A binder for this site has to cover a long, mostly helical surface where greasy side chains lie among acidic and basic ones. The chemical problem is to shield nonpolar surface from water while leaving each charge either solvated or suitably paired. The target is subunit E of a V/A-type H+-transporting ATPase from Streptosporangiales, or possibly one domain of it.

Target sequence: MSDRIGEALAPLTAALLRRTEREAEQTRERAGRQAAQTVAEAEEGARAVLADARARGEREADTEAAAERVATTRRVRTIELTARREILEDFRRRARTAVTGLREDPCYPALLKSLGRMARRRGGGDLVLAEHPEGGVVGEAPGRRVDASLPALAERAVDAAQGEAERSWLS

The starting design is a minibinder of 69 residues with three helices.

Starting sequence: MSGLSKSDKKEKKKEIKRLQKDPEMVGEMSDFREGVLEEFAEQFKEADGDDDADDKIEHLIDKDADAWS

The predicted pose of the binder on its target:
Amino acid sequence: MSDRIGEALAPLTAALLRRTEREAEQTRERAGRQAAQTVAEAEEGARAVLADARARGEREADTEAAAERVATTRRVRTIELTARREILEDFRRRARTAVTGLREDPCYPALLKSLGRMARRRGGGDLVLAEHPEGGVVGEAPGRRVDASLPALAERAVDAAQGEAERSWLS
Amino acid sequence: MSGLSKSDKKEKKKEIKRLQKDPEMVGEMSDFREGVLEEFAEQFKEADGDDDADDKIEHLIDKDADAWS
Repeated sequence: MSDRIGEALAPLTAALLRRTEREAEQTRERAGRQAAQTVAEAEEGARAVLADARARGEREADTEAAAERVATTRRVRTIELTARREILEDFRRRARTAVTGLREDPCYPALLKSLGRMARRRGGGDLVLAEHPEGGVVGEAPGRRVDASLPALAERAVDAAQGEAERSWLS
Repeated sequence: MSGLSKSDKKEKKKEIKRLQKDPEMVGEMSDFREGVLEEFAEQFKEADGDDDADDKIEHLIDKDADAWS
């Protein structure tokens, strides 16, 4: 009685087991393919992240290098312009010193007379002339003043000459 | 008021020495000197053509040669 039932069920049980084993194998194969694809995608993503980081680093380095070149060019230009300004300022000092030094030159009494005549031609014969402490003359009258002092003459001559020199150097 | 660094001051001094020997700069400074002297000569001519004024201009030109160059 029980052997008949067990014998009738054996083929069914065997078929069910083979089906279950095939389904398990197919599940493992699909999981293996998905795992391999997941790893491959992660590796590609990691390579992309590294490539992007390198590209950003290179752009940042290039930007910094370009900025440094600009700063160096400006620094060199500032040094050049400052040097030219100092040369001109030295010549201005020499001109002022040379002109005011005329007080001690043997020609000064004649120069002083010439400056007095010039002052009165410009300001009128009623000017009261006085010698400036640094040389030359200053003339005054009501509502009028003429500055023919050596410092004033030096400044006028230097300003005129500097305007010409600056145009030449810039052109 | 900005100042140059010690290194920048050294480079500036080198540039000044270079410019002082540059023929264009030397010529421009000679023109500057002559412009100053010409302005003085004009002012003496306004003093009614004093003959001493012409001699004084020549004296100033000769005296100035070492002070400016």

None of these binders has been made or tested, so all structures and binding effects are predictions. Each variant is built on, and compared with, the best design so far, called the template.

If the variant with K to V at position 12 were made, would it lose grip on the target? No, its predicted grip would tighten. In the binder's first helix, K12 lies against target T82 and A83 and forms a salt bridge with E86. Valine gives up the bridge, keeps T82 and A83, and adds I79. A compact nonpolar group seems to suit this spot better than a long charged one. This variant becomes the template.

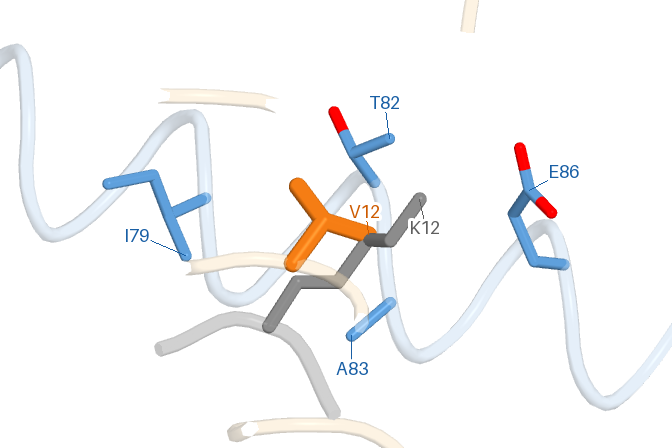
K to V at position 12, with the old side chain in gray, the new one in orange, and target I79, T82, A83 and E86 in blue. Only one of the repeated predictions is pictured each time, with dashes for its possible hydrogen bonds; a bond that most other predictions lack is treated as absent in the text.

Hypothetically, would Q to F at position 43 make this binder worse or better at binding? Neither, by prediction. Q43, in the second helix, touches target L153 and hydrogen-bonds to its backbone. Phenylalanine loses that bond but also reaches L115 and M118, so the gain and loss may cancel. The template keeps Q43.

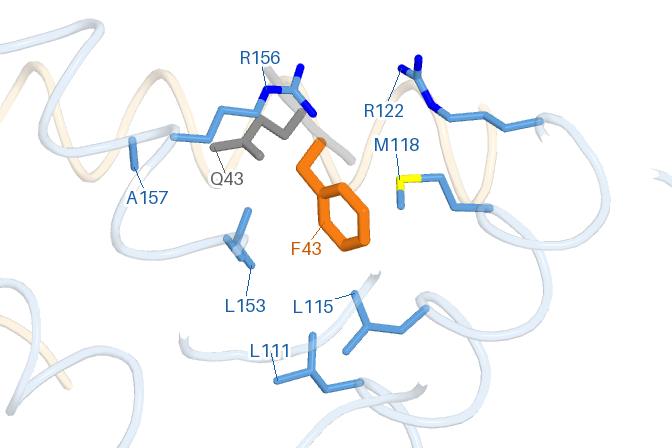
Q to F at position 43, amid target residues including L115, M118 and L153.

Is the variant with E to R at position 28 worse at binding than the template? No, it is computed to be about equivalent. Binder E28 pairs with target R84 and hydrogen-bonds to W169. Arginine still rests against W169, but loses both polar links and sets a positive charge near R84. New contacts along the binder's third helix may compensate. The swap is not kept.

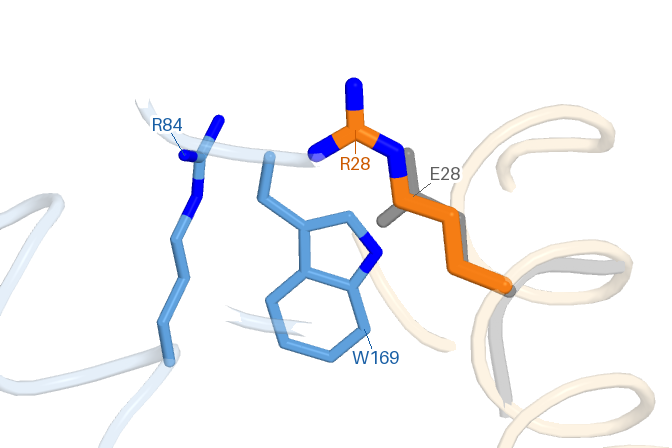
E to R at position 28, beside target R84 and W169.

Do E to A at position 15 and D to F at position 48 together make the association less stable? No, modelled stability is about the same. Alanine removes an acid from beside target E80, which now pairs with binder R18. Phenylalanine trades a salt bridge with target R117 for contact with L111. The separate effects are unknown, and neither swap is carried forward.

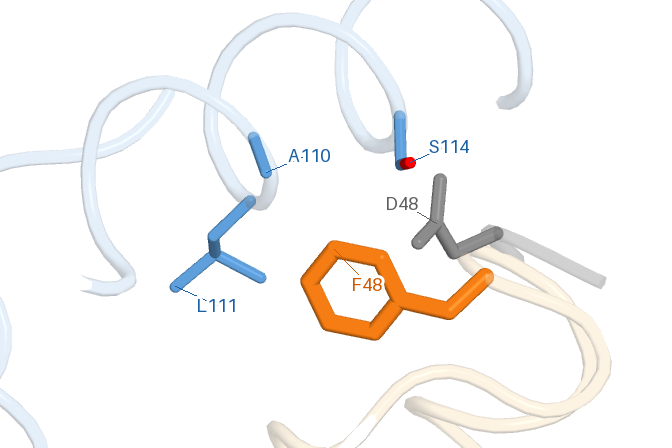
D to F at position 48, near target A110, L111 and S114, with the old binder laid onto the new pose.

Would a binder with W to I at position 68 lose grip on the target? No, its grip is expected to stay about the same. Near the end of the binder's third helix, tryptophan spans target F91, A95 and A98, whereas isoleucine leans on R94 instead. The large ring appears dispensable, but the template is unchanged.

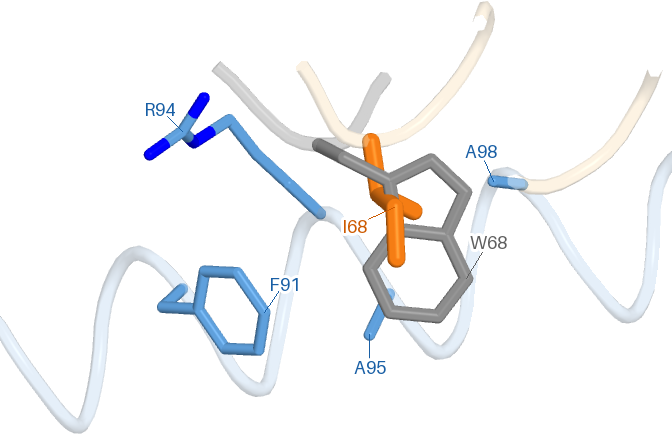
W to I at position 68, with target F91, R94, A95 and A98.

Would V to A at position 12, combined with D to F at position 48, make binding worse or better? The prediction is neither. Alanine only grazes target I79, T82 and A83, where valine sits snugly. Phenylalanine again gives up the bridge to target R117, this time meeting L111 and S114. A very small residue seems tolerable at position 12, at least in this pairing. Both swaps are set aside.

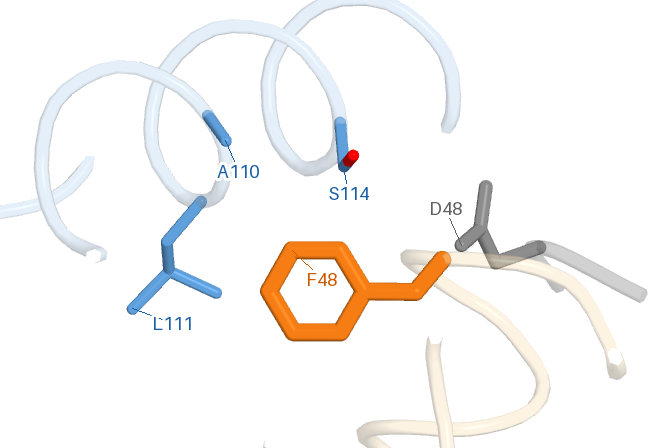
D to F at position 48, by target A110, L111 and S114, with the old binder overlaid on the new pose.

Is the variant with V to R at position 12 and A to I at position 67 worse at binding than the template? Yes, it is predicted to be worse. Arginine restores the salt bridge to target E86 but loses I79, much like the original lysine. Isoleucine makes fuller contact with target R94 and reaches A98. The resemblance to lysine casts suspicion on arginine, though this pair cannot settle the blame. Neither is kept.

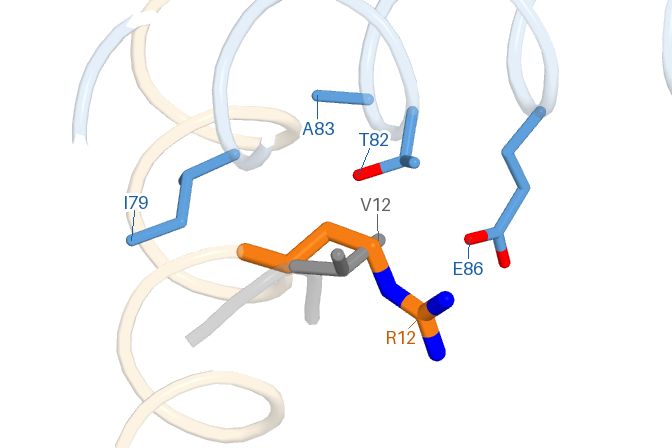
V to R at position 12, facing target I79, T82, A83 and E86.

Does V to F at position 12 make the association less stable? Yes, the modelled association becomes far less stable. Phenylalanine keeps target T82 and A83 but meets E86 in place of I79, as lysine and arginine do. Being nonpolar is evidently not enough: the space against this target helix probably suits only a short side chain. Valine stays.

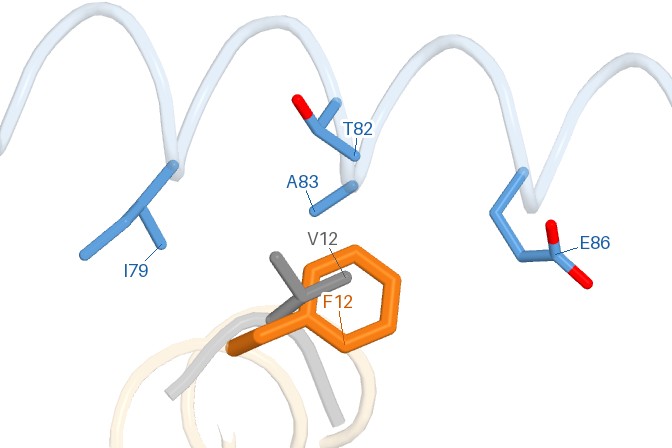
V to F at position 12, facing target I79, T82, A83 and E86.

If the variant with D to L at position 64 were made, would its grip loosen? No, its predicted grip would tighten greatly. The aspartate, in the binder's third helix, hardly reaches target A98. Leucine settles against A98, V99 and L102, and nearby binder H59 gains a hydrogen bond to target D105. The likely reason is that a nonpolar patch now has a matching partner in place of a charge that is costly to bury. This is the new template, carrying V12 and L64.

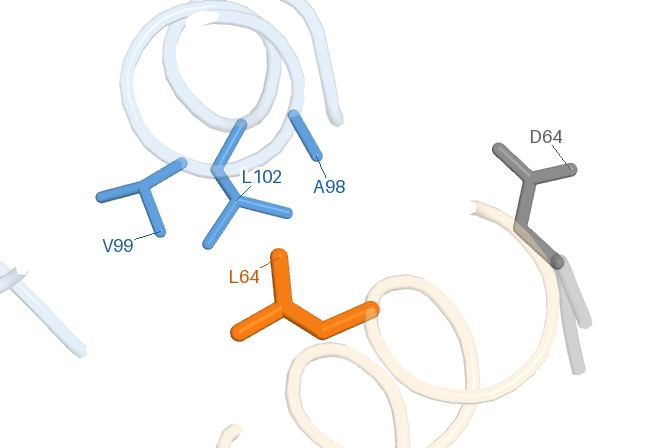
D to L at position 64, with target A98, V99 and L102 and the old binder laid onto the new pose.

Would L to Q at position 4 make this a worse binder or a better one? Neither, as computed. The leucine sits in a binder loop and merely brushes target T78 and T82, while glutamine makes no lasting contact. There seems to be little to lose here, and the template remains as it is.

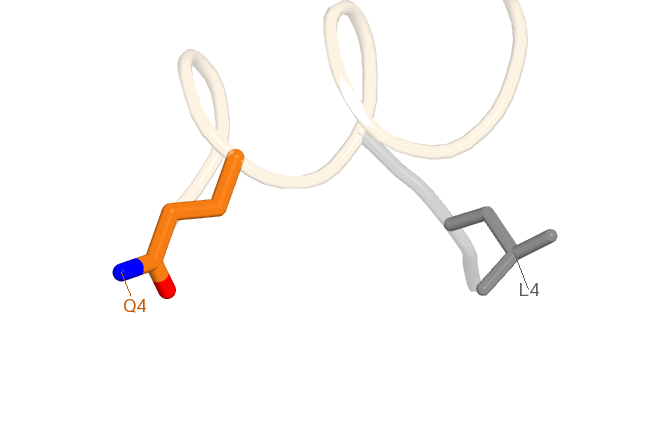
L to Q at position 4, with the old binder overlaid on the new pose and no target residue near enough to draw.

Does the variant with Q to M at position 43 bind worse than the template? No, its predicted binding is roughly equivalent. Methionine forfeits the hydrogen bond to the backbone of target L153 and lies along L153, R156 and A157. As with phenylalanine, broader contact may only repay the lost bond, and glutamine is retained.

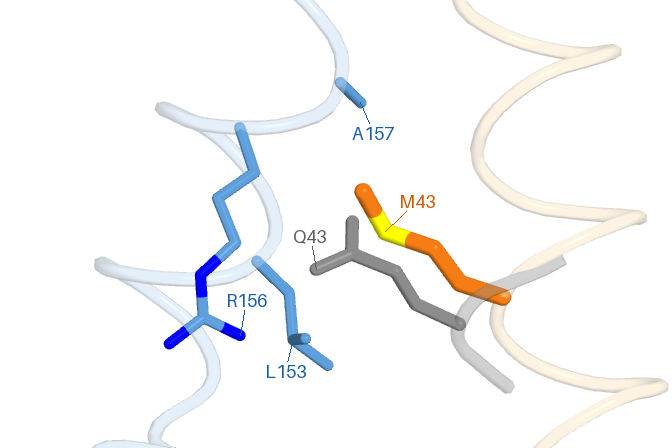
Q to M at position 43, alongside target L153, R156 and A157.

Does H to Q at position 59 destabilize the association? No, computed stability is about the same. Binder H59 hydrogen-bonds to target D105 and touches C107, and glutamine holds on to neither. That bond may be worth little because water can replace it. The swap is not adopted.

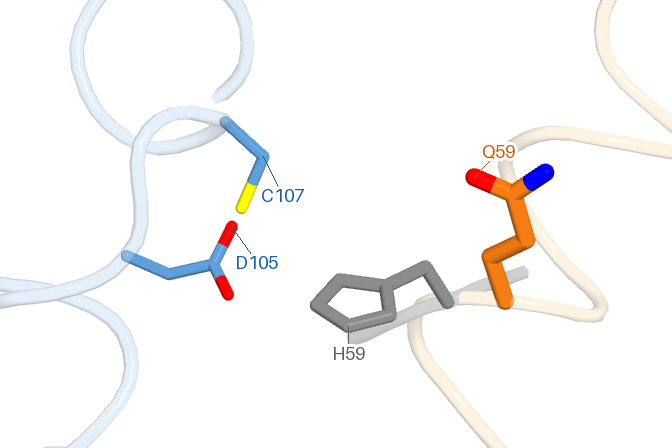
H to Q at position 59, near target D105 and C107.

With E to A at position 15 and Q to M at position 43, would the binder lose grip? No, its expected grip is much the same. Alanine again removes a like charge beside target E80, and binder R18 pairs with that acid. Methionine exchanges the backbone bond at target L153 for added contact with A157. The result agrees with the earlier variants containing these swaps, and neither is kept.

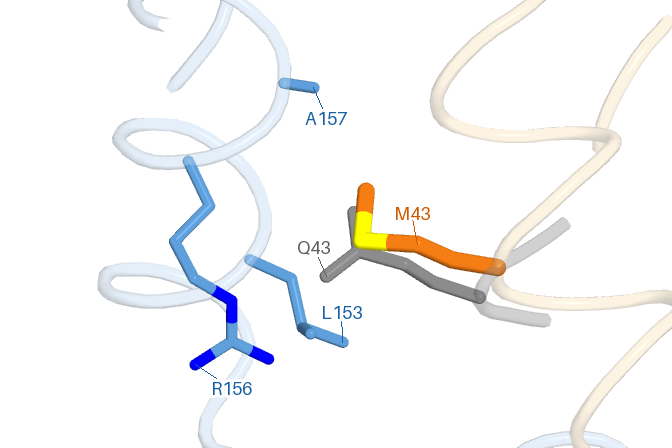
Q to M at position 43, with target L153, R156 and A157.

Hypothetically, would E to R at position 15 plus W to L at position 68 make binding worse or better? Better, by prediction. Arginine turns the repulsion with target E80 into a salt bridge, although it lies near the positive R84. Leucine keeps tryptophan's contacts with target F91 and A95, adds R94 and A98, and is accompanied by a backbone hydrogen bond to R94. Either swap or both could be responsible. Both join V12 and L64 in the template.

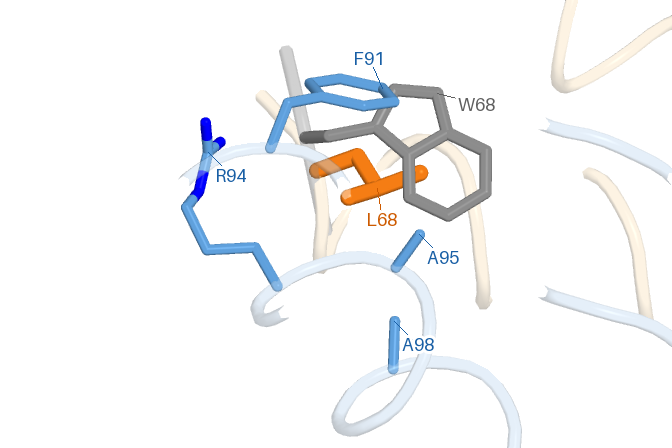
W to L at position 68, among target F91, R94, A95 and A98.

Is the variant with M to F at position 25 a poorer binder than the template? No, it is modelled as about equal. In the binder's second helix, methionine touches target I87 and W169, while phenylalanine touches I87 and R84. This looks like an even exchange, and M25 stays.

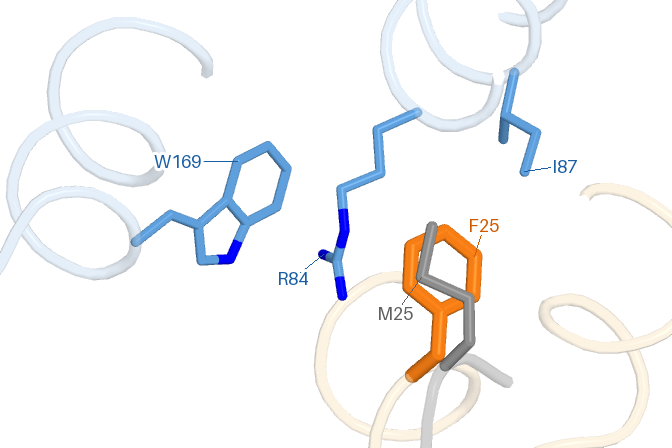
M to F at position 25, beside target R84, I87 and W169.

Does F to L at position 32 make the complex less stable? No, predicted stability hardly changes. Leucine keeps the ring's contacts with target F91, A161 and Q162 but loses L88 and A165. A smaller nonpolar side chain apparently covers enough of this patch. The template retains F32.

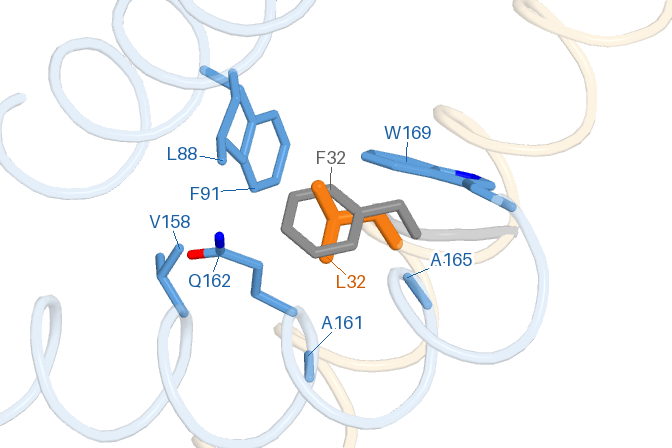
F to L at position 32, amid target residues including L88, F91, A161, Q162 and A165.

If the variant with L to Y at position 68 were made, would it lose grip? Yes, its modelled grip would loosen. Tyrosine still meets target F91, R94 and A95 and hydrogen-bonds to the backbone of F91, but the A98 contact and the backbone bond to R94 are gone. Since isoleucine does no better than tryptophan, exact shape may matter more here than size alone. Leucine is kept.

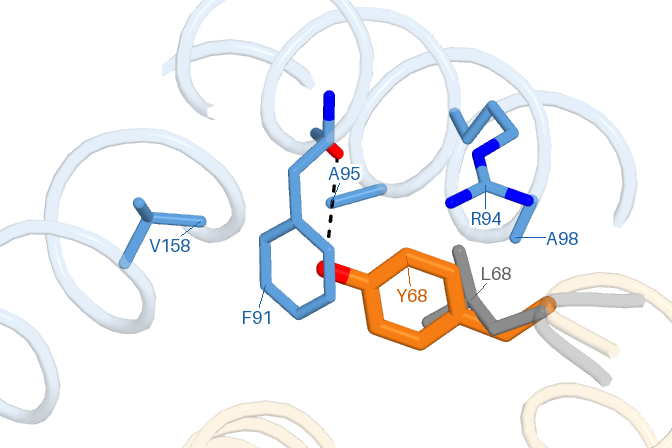
L to Y at position 68, with target F91, R94, A95, A98 and V158.

Would L to D at position 19 make binding worse or better? Neither, according to the prediction. Binder L19 rests against target R84 and I87, whereas aspartate only skims A83 and I87. The contacts do not explain why this loss costs so little. The swap is not carried forward.

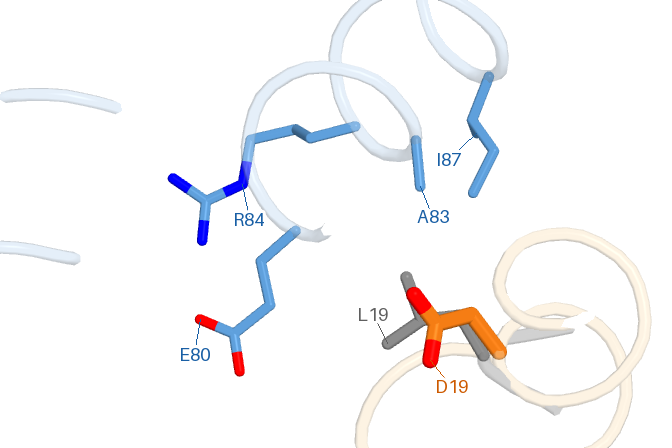
L to D at position 19, near target E80, A83, R84 and I87.

The best design overall carries K to V at position 12, E to R at position 15, D to L at position 64 and W to L at position 68. It is predicted to bind far better than the start, and its interface is modelled with confidence.

Final sequence: MSGLSKSDKKEVKKRIKRLQKDPEMVGEMSDFREGVLEEFAEQFKEADGDDDADDKIEHLIDKLADALS

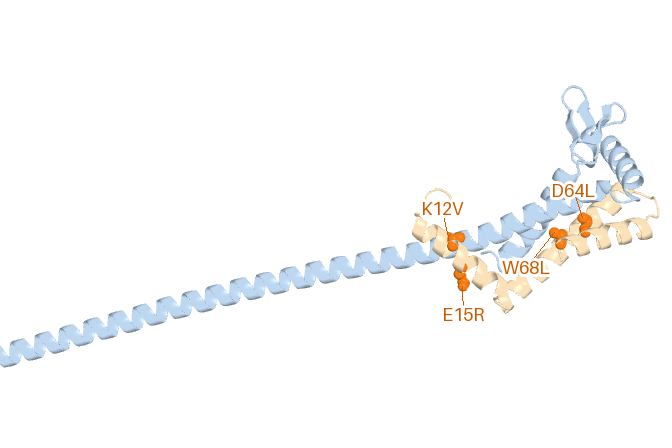
The whole final complex, with the target in pale blue, the binder in pale orange, and side chains that differ from the start as orange spheres.

Against this target, the predictions favor well-fitted nonpolar side chains on the binder's first and third helices. The clearest preference is for leucine over aspartate at position 64, facing target A98, V99 and L102. Position 12 does best with a compact residue such as valine against target I79, T82 and A83. Arginine at position 15, opposite target E80, and leucine at position 68, against target F91, R94, A95 and A98, are favored as a pair.

The second helix supplies broad nonpolar contact through binder M29, F32, V36, F40 and F44. Of these only position 32 is varied, and it accepts leucine. Binder positions 4, 19, 25, 28, 43 and 59 tolerate the swaps tried without gaining from them. The predictions argue against a bulky ring at position 12, against a long basic residue there even when it pairs with target E86, and against tyrosine in place of leucine at position 68.